The target was the hydrogenase maturation factor HypA, from the Terrabacteria group.

Target sequence: MHEVGLAEDLIAAALRRSAGRRVVRAKVHVGTRHRVDQASMEQAFAMVAQGTDLEGAALEMVVVPATSTCRACGTRIQAPDLVMSCTGCGGLDLTLSGGDELMLESIELAPSAQSRAS

Starting nanobody, numbered sequentially rather than by an antibody scheme: QVQLQESGGGLVQAGGSLRLSCAASERTPDVVIMGWFRQAPGREREFLAQIGWTSGRTYYAESVKDRTTISRDNAKNTVYLEMNNLNADDTGIYFCAARTITDGGVPRLSAYWGQGTQVTVSS

Structure prediction before any mutation:
């Protein structure tokens, strides 16, 4: 699955930063050109995290939109999904920029000061 | 390349409904949006509706949103257009379209079109 490869990259980065401590949350940026949704990414992340210090960690995913630019009128469009036609003029000649991000922004480590008996 | 095949056109009485299908080729992993346009005689091609392939999110042209539904069937790689309460102004050729992203030096949105299916609304 495509999502598994993305999760592997993100989790490897997180493991390097955790220094052997348990991770409770990871915040990532994923560009829309990777064509994954939240649920699919969470599933892949949970699967790859099993047996690592990220097992059970919450995934916070920020989706980064691509920009469509109309060559006819210059209108720039950022939307959750790309558009069939320019919202400004109806033209069909659109170019695309951005939306290829894959980045681990931050991790949150488990509290080290308190161990629970139960 | 994506190949698109529309079906479901024909004669419809005024006040009736159209139900169109558009089957995409079995390989659609690059498709990001599918949608419908129409072209009345002597007029320019008009956007009607689109649906995001992964998200299922729909957008409609304001002029038809009250009576139009776009939907998809993931298993069949098919998108559908339903339009109710037809009138003579709805006569025209209805086109299915898809956009893909091609990775070259500069990523591009490519557009692919079906052959079109005629819808004629009679009084």
């Amino acid at each position: 699955m495509h999502e598994v490869g993305l999760a592997e990259d993100l989790i490897a980065a997180a493991l390097r930063r955790s220094a052997g401590r348990r991770v409770v949350r990871a915040k990532v940026h994923v560009g829309t050109r990777h064509r994954v949704d939240q649920a699919s990414m969470e599933q892949a992340f949970a699967m790859v995290a099993q047996g690592t210090d990220l097992e059970g960690a919450a995934l916070e995913m920020v989706v980064v939109p691509a920009t469509s630019t109309c060559r006819a009128c210059g209108t720039r469009i950022q939307a959750p999904d790309l558009v069939m036609s320019c919202t400004g003029c109806g033209g069909l000649d659109l170019t695309l920029s951005g939306g290829d991000e894959l980045m681990l922004e931050s991790i949150e480590l488990a509290p080290s000061a308190q161990s629970r008996a139960s | 390349q994506v190949q698109l095949q529309e079906s479901g056109g024909g004669l419809v009485q005024a006040g009736g409904s159209l139900r169109l299908s558009c089957a995409a080729s079995e390989r659609t992993p690059d498709v990001v949006i599918m949608g419908w346009f129409r072209q009345a005689p002597g007029r320019e091609r008009e956007f009607l509706a689109q649906i995001g392939w992964t998200s299922g999110r729909t957008y409609y042209a304001e002029s038809v949103k009250d009576r139009t539904t776009i939907s998809r069937d993931n298993a069949k790689n098919t998108v559908y257009l339903e339009m109710n309460n037809l009138n003579a102004d709805d006569t025209g050729i209805y086109f299915c379209a898809a956009r893909t992203i091609t990775d070259g030096g500069v990523p591009r949105l490519s557009a692919y079109w079906g052959q079109g299916t005629q819808v004629t609304v009679s009084s």

All structures and effects on binding described here were computed, not measured.

## S55G

The binder's Ser55, in CDR2, hydrogen-bonded to the target's Asp81. With S55G, binding was expected to decrease relative to the starting design, which remained the incumbent. Glycine only grazed the target's Asp37. The likely cost was the lost hydroxyl, a good donor for a carboxylate.

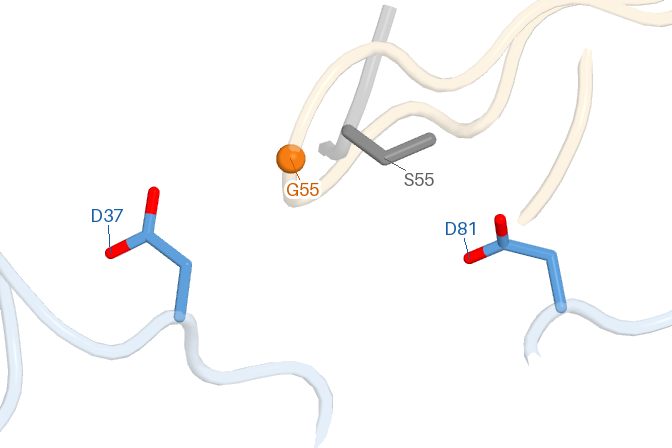
S55G near the target's Asp37 and Asp81, with the old side chain gray, the new one orange and target residues blue. The close-ups each come from a single predicted structure, whose polar contacts are dashed; a bond that most other predictions lack is treated as absent in the text.

## I33V + G52V + T102V

In the binder, Ile33 of CDR1 lay against the target's Leu82, Val83 and Met84, Gly52 of CDR2 grazed the target's Asp81, and Thr102 of CDR3 had no steady contact. The variant was predicted to outperform the incumbent and replaced it.

Val33 kept only Met84, Val52 rested on Asp81, and Val102 stayed clear of the target. The binder's Tyr59 took over the Asp81 hydrogen bond from Ser55. A better fit along this target loop was plausible, but no single swap could be credited.

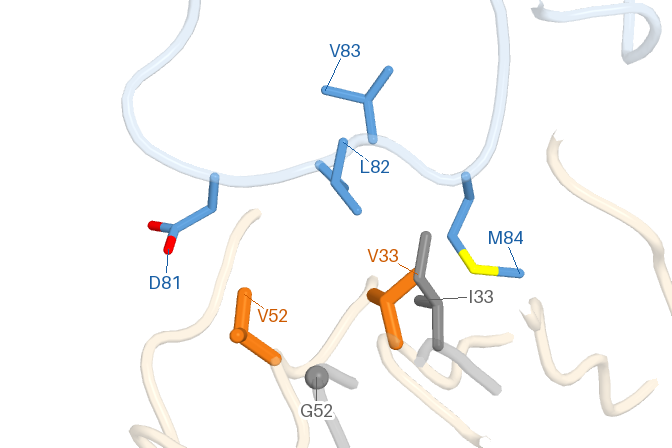
I33V and G52V beside the target's Asp81, Leu82, Val83 and Met84.

## V52G + R99Y + T100V

The binder's Val52 rested on the target's Asp81. In CDR3, Arg99 lay against the target's Met84 and hydrogen-bonded to the backbone of Met84 and Leu92, while Thr100 had no steady partner. The combination appeared detrimental to predicted binding and was dropped.

Tyr99 kept both Met84 interactions but lost the bond to Leu92, and Val100 found no partner. With Gly52 back, the Asp81 hydrogen bond returned from Tyr59 to Ser55. These exchanges did not reveal a cause.

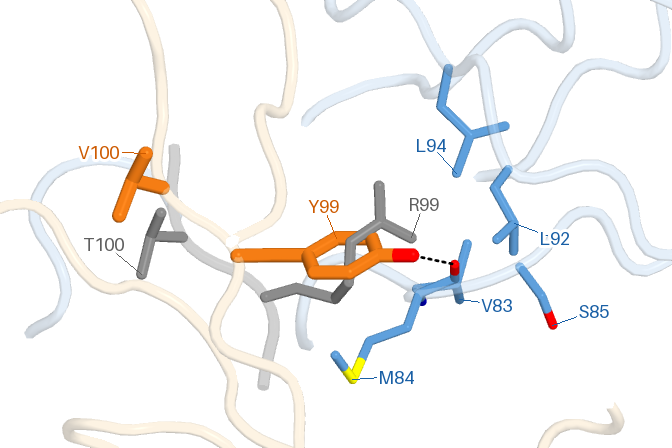
R99Y and T100V, with the target's Val83, Met84, Ser85, Leu92 and Leu94.

## S110Y

The binder's Ser110, in CDR3, made no steady contact with the target. With S110Y, binding was expected to fall sharply, and the incumbent stayed. No reliable pose emerged. The contacts did not explain this, though a large ring might have altered how this version of the loop folded.

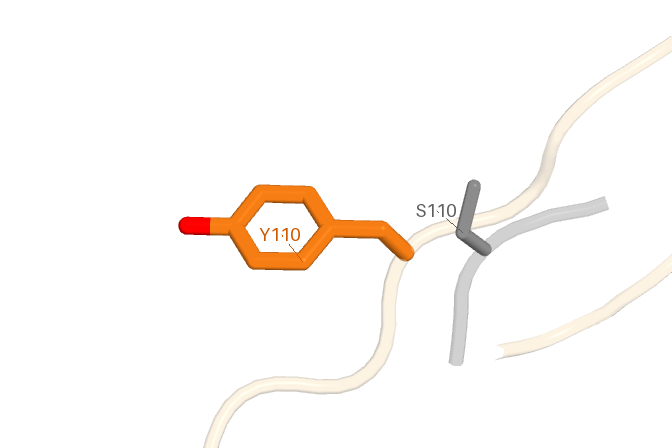
S110Y, with no target residue close enough to draw.

## G35M + Y59I + I101G

The binder's Gly35, in CDR1, grazed the target's Met84. Its Tyr59 lay against and hydrogen-bonded to the target's Asp81, and its Ile101, in CDR3, touched the target's Arg33 and Leu96. The variant was predicted to underperform the incumbent by a wide margin and was discarded.

It could not be placed with confidence. Crowding near Met84, the missing tyrosine hydroxyl and the loss of a nonpolar CDR3 side chain were all possible causes.

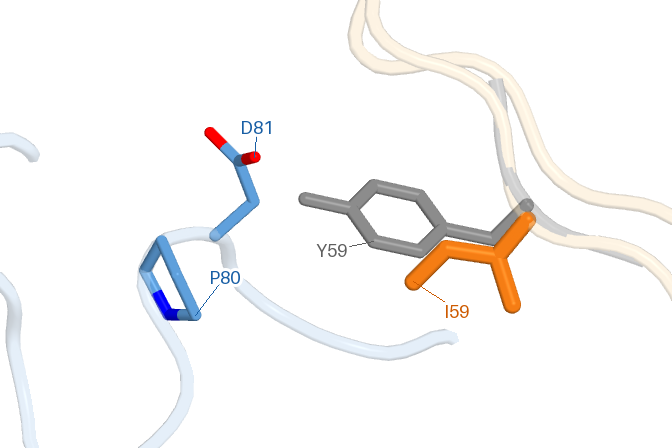
Y59I by the target's Pro80 and Asp81, with the two designs superposed.

## D30N + I101L + P107S

The binder's Asp30, in CDR1, grazed the target's Arg35. Ile101 touched the target's Arg33 and Leu96, while Pro107 of CDR3 lay on Arg33 and made a backbone-to-backbone hydrogen bond with Leu96. The swaps appeared strongly detrimental to predicted binding and were not kept.

Asn30 still grazed Arg35, Leu101 traded Leu96 for Arg35, and Ser107 kept the backbone bond but left Arg33. The binder's Val106, Arg108 and Leu109 lost contacts with the target's Leu94 and Thr95. This suggested that CDR3 had loosened, perhaps for want of proline's rigidity.

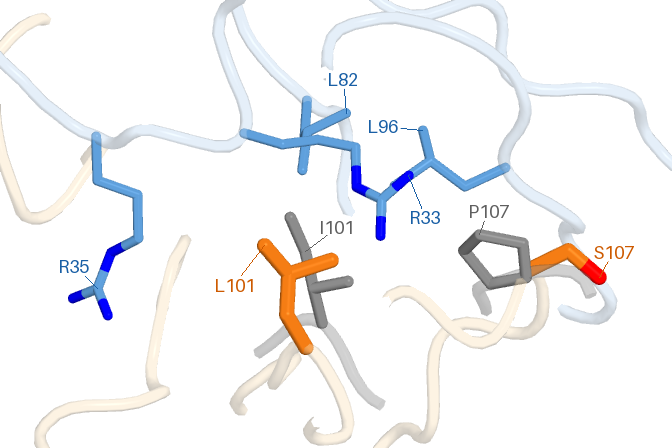
I101L and P107S, with the target's Arg33, Arg35, Leu82 and Leu96.

## V33G + P107T + R108L

The binder's Val33 touched the target's Met84, Pro107 engaged the target's Arg33 and Leu96, and Arg108 of CDR3 lay on the target's Thr95. Binding of the variant was expected to drop far below that of the incumbent, which stayed. No dependable pose was found. Removing both a nonpolar contact with Met84 and a loop-stiffening proline may have weakened separate parts of the interface.

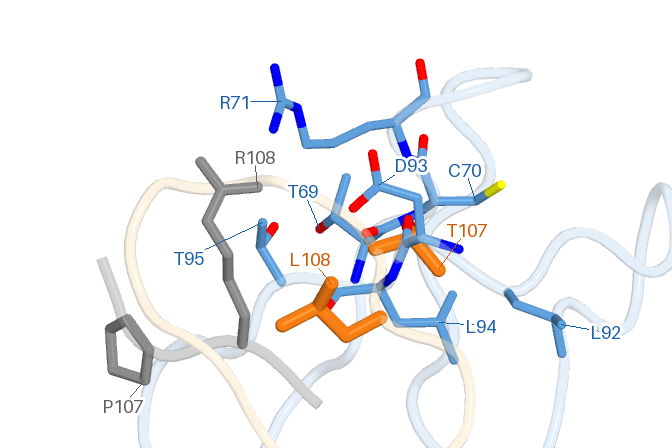
P107T and R108L near the target's Arg71, Leu94 and Thr95, with the two designs superposed.

## V33T + V52G + T100V

The binder's Val33 and Val52 rested on the target's Met84 and Asp81 respectively, and Thr100 had no steady contact. The variant was predicted to underperform the incumbent and was set aside.

Thr33 kept Met84 and added a hydrogen bond to the backbone of the target's Leu82, and the binder's Ser55 regained Asp81. However, binder residues 106 to 108 lost contacts with the target's Thr95 and Leu96, which may have outweighed those gains. Val100 again had no partner.

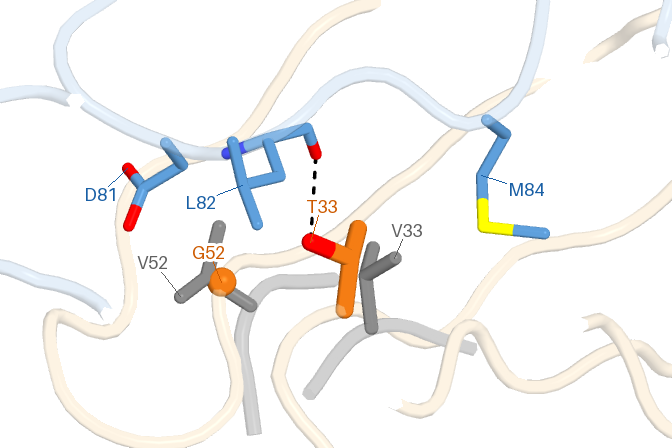
V33T and V52G beside the target's Asp81, Leu82 and Met84.

## R99Y

The binder's Arg99 lay against the target's Met84 and hydrogen-bonded to the backbone of Met84 and Leu92. Alone, R99Y appeared inconsequential for predicted binding, so the incumbent stayed.

Tyr99 preserved the Met84 interactions but not the Leu92 bond, and the binder's framework Phe37 lost touch with the target's Ser85. Aromatic rings pair well with methionine, which may have compensated. The positive charge seemed dispensable.

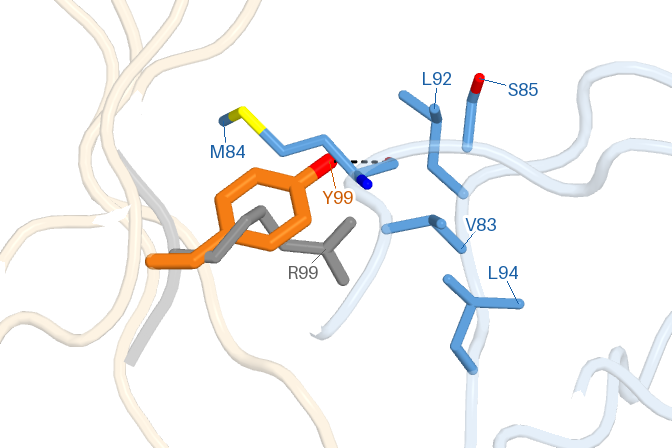
R99Y among the target's Val83, Met84, Ser85, Leu92 and Leu94.

## R99Y + S110Y + A111E

The binder's Arg99 engaged the target's Met84 and Leu92, while Ser110 and Ala111 of CDR3 had no steady contacts. With these swaps, binding was expected to increase, and the variant became the incumbent.

The pose shifted. Tyr99 lay against the target's Leu82 and Met84, and the binder's framework Arg45 and Phe47 reached the target's Leu92 and Ser85 respectively. The binder's Ile101 moved from the target's Leu96 to Arg35. Neither Tyr110 nor Glu111 made steady contact, so any effect was probably indirect, through loop shape. Separately, R99Y had been neutral and S110Y very damaging, and A111E was never tested alone, so the gain belonged to the combination.

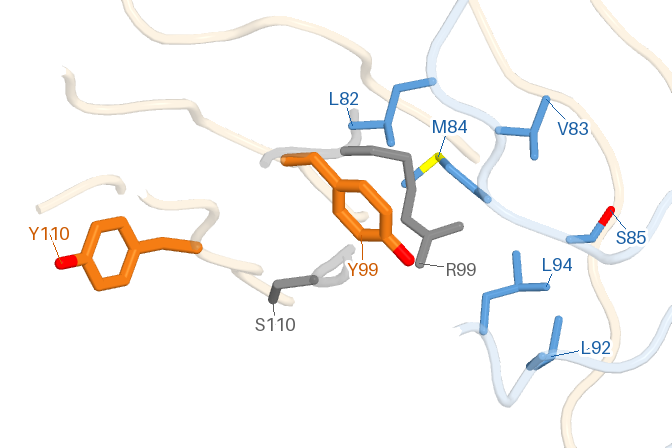
R99Y and S110Y, with the target's Leu82, Met84, Ser85 and Leu92.

## D103R

The binder's Asp103, in CDR3, lay against the target's His2 and His34 and hydrogen-bonded to His34. D103R was predicted to underperform the incumbent and was dropped.

Arg103 still touched both histidines and bonded to the backbone of the target's Arg35, which also gained a salt bridge with the binder's Asp30. But the His34 hydrogen bond was gone, and a positive charge now sat beside Arg35. That loss and the repulsion probably outweighed the new contacts.

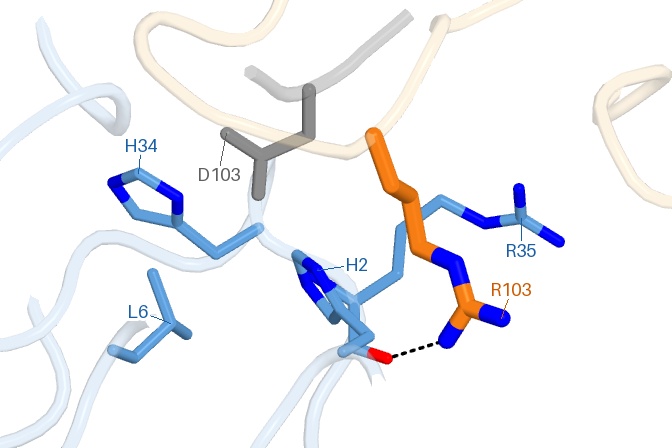
D103R by the target's His2, Leu6, His34 and Arg35.

## M34K + G35H + Y99E

The binder's Met34 and Gly35, in CDR1, both grazed the target's Met84, and Tyr99 lay against the target's Leu82 and Met84. The set appeared highly detrimental to predicted binding and was discarded.

No credible pose was obtained. Glutamate would suit that nonpolar patch poorly, and histidine might crowd it. Binder position 34 also usually points into the nanobody core, where lysine could upset the fold.

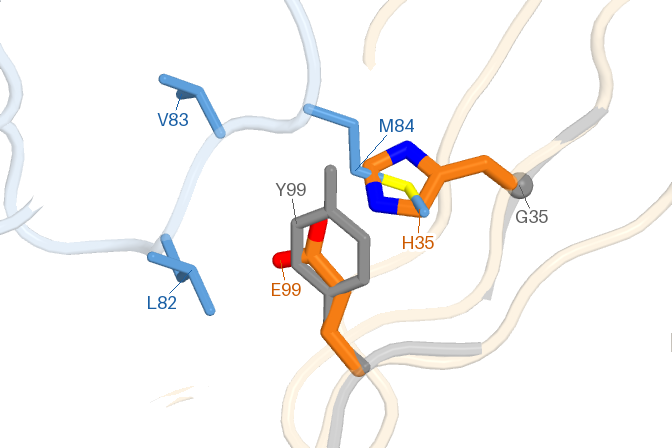
Y99E and G35H near the target's Leu82, Val83 and Met84, with the two designs superposed.

## I101V

The binder's Ile101 lay against the target's Arg33 and Arg35. With I101V, binding was expected to decrease, and the incumbent stayed. Val101 kept Arg35 but no longer reached Arg33. Arginine's aliphatic stem offers a nonpolar surface, and isoleucine's extra carbon apparently let it span both residues.

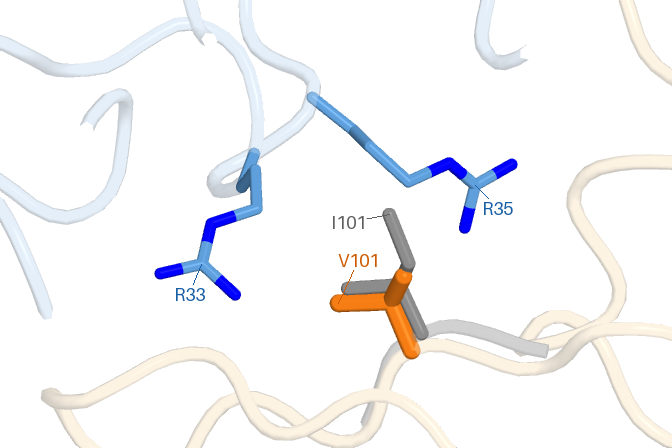
I101V beside the target's Arg33 and Arg35.

## G105P

The binder's Gly105, in CDR3, lightly brushed the target's Leu6, His34 and Leu102. G105P was predicted to underperform the incumbent and was not kept.

Pro105 had no steady contact, and the binder's Asp103 stopped resting on His34. The binder's Asp30 and Ile101 gained polar interactions with the target's Arg35, evidently not enough to compensate. Proline's restricted backbone probably reshaped a turn that glycine had allowed.

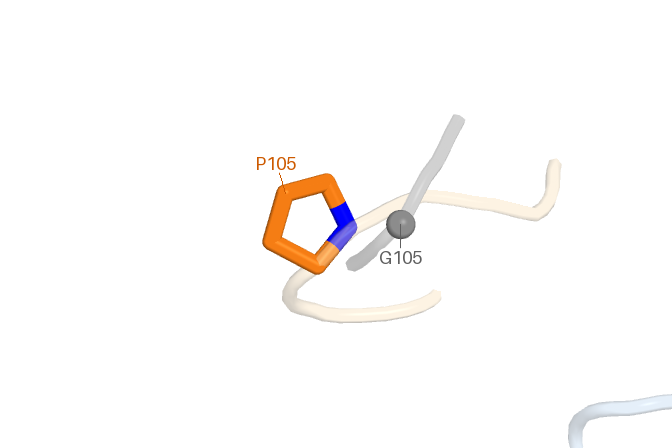
G105P with the two designs superposed and no target residue close enough to draw.

## V52G

The binder's Val52 rested on the target's Asp81. Alone, V52G appeared beneficial to predicted binding, and the variant became the incumbent.

Gly52 only grazed Asp81, and the binder's Tyr59 let go of it. Instead, Ser55 hydrogen-bonded to Asp81 and the binder's Arg57 settled on the target's Pro80. Removing a nonpolar group beside the carboxylate probably made room for this arrangement. The same Ser55 and Arg57 contacts had appeared in both earlier V52G variants, so their losses may have come from the accompanying swaps, with T100V common to both, or from the earlier pose.

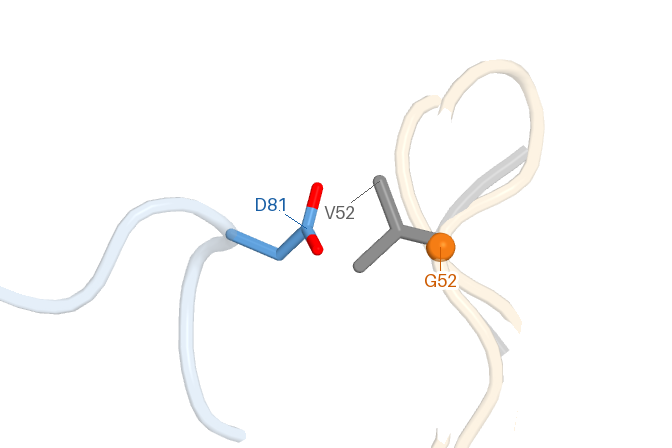
V52G beside the target's Asp81.

## G35K + P107G + L109H

The binder's Gly35 grazed the target's Met84. In CDR3, Pro107 lay against the target's Arg33, His34 and Asp100, and Leu109 brushed the target's Leu82 and Leu96. Binding of the variant was expected to fall steeply, so the incumbent stayed.

No pose could be assigned with confidence. The swaps brought polar bulk toward nonpolar surfaces and made the loop more flexible, and either could have been responsible.

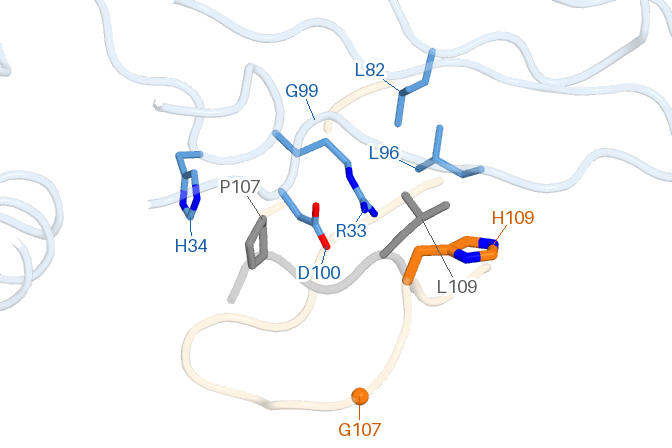
L109H and P107G near the target's Arg33, His34, Leu82, Leu96 and Asp100, with the two designs superposed.

## V32I + G105A + L109D

The binder's Val32, in CDR1, lay on the target's Arg35. Gly105 brushed the target's Leu6, His34 and Leu102, and Leu109 brushed the target's Leu82 and Leu96. The variant was predicted to underperform the incumbent severely and was discarded.

Its placement was too uncertain to read contacts from. A carboxylate next to two leucines was a plausible cause, though added bulk at binder position 32 or 105 could also have mattered.

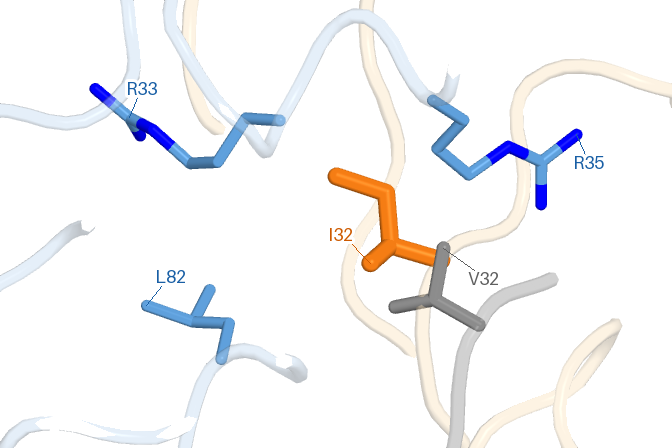
V32I near the target's Arg33, Arg35 and Leu82.

## D103G

The binder's Asp103 lay against and hydrogen-bonded to the target's His2 and His34. D103G appeared detrimental to predicted binding and was dropped. Gly103 only grazed His2. Since glycine brought no repelling charge, this suggested that the aspartate's histidine contacts were valuable in themselves.

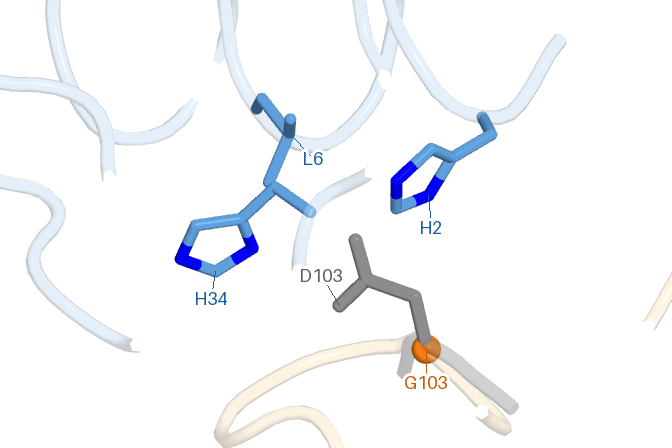
D103G by the target's His2, Leu6 and His34.

## The resulting design

The best design was the V52G incumbent, which differed from the start by I33V + R99Y + T102V + S110Y + A111E. It was predicted to bind far better than the starting nanobody, with a confidently modelled interface.

Final sequence: QVQLQESGGGLVQAGGSLRLSCAASERTPDVVVMGWFRQAPGREREFLAQIGWTSGRTYYAESVKDRTTISRDNAKNTVYLEMNNLNADDTGIYFCAAYTIVDGGVPRLYEYWGQGTQVTVSS

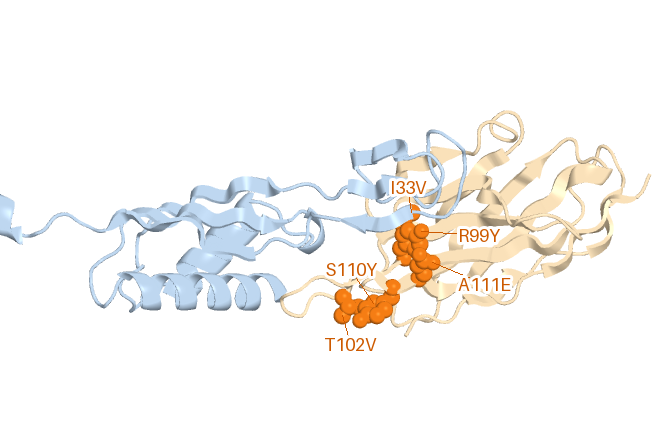
The whole final complex, with the target pale blue, the binder pale orange and side chains that differ from the start as orange spheres.

## What the target wanted

The predictions favored a largely nonpolar, aromatic cradle for the target's Met84, built from the binder's Val33, Phe37, Phe47 and Tyr99. The binder's Gln50 hydrogen-bonded to the backbone of the target's Leu82 and Met84, and Phe37 and Arg45 covered the target's Leu92, although those three positions and Phe47 were never varied. At the target's Asp81, the preferred arrangement was a hydroxyl at binder position 55 and a salt bridge from Arg57, with glycine at 52 leaving room.

At the target's His2, Arg33, His34 and Arg35, the predictions favored isoleucine at binder position 101 to span the arginines, aspartate at 103 to bond with the histidines, and glycine at 105. The binder's Val32 and Pro107 added packing there.

Single swaps argued against a positive charge at binder position 103, shortened side chains at 55, 101 or 103, and proline at 105. Every variant that enlarged the binder's Gly35, replaced Pro107 or made Leu109 polar fared far worse, though always alongside other swaps. Tyr110 was favored only in company with Tyr99 and Glu111, so these are best carried together.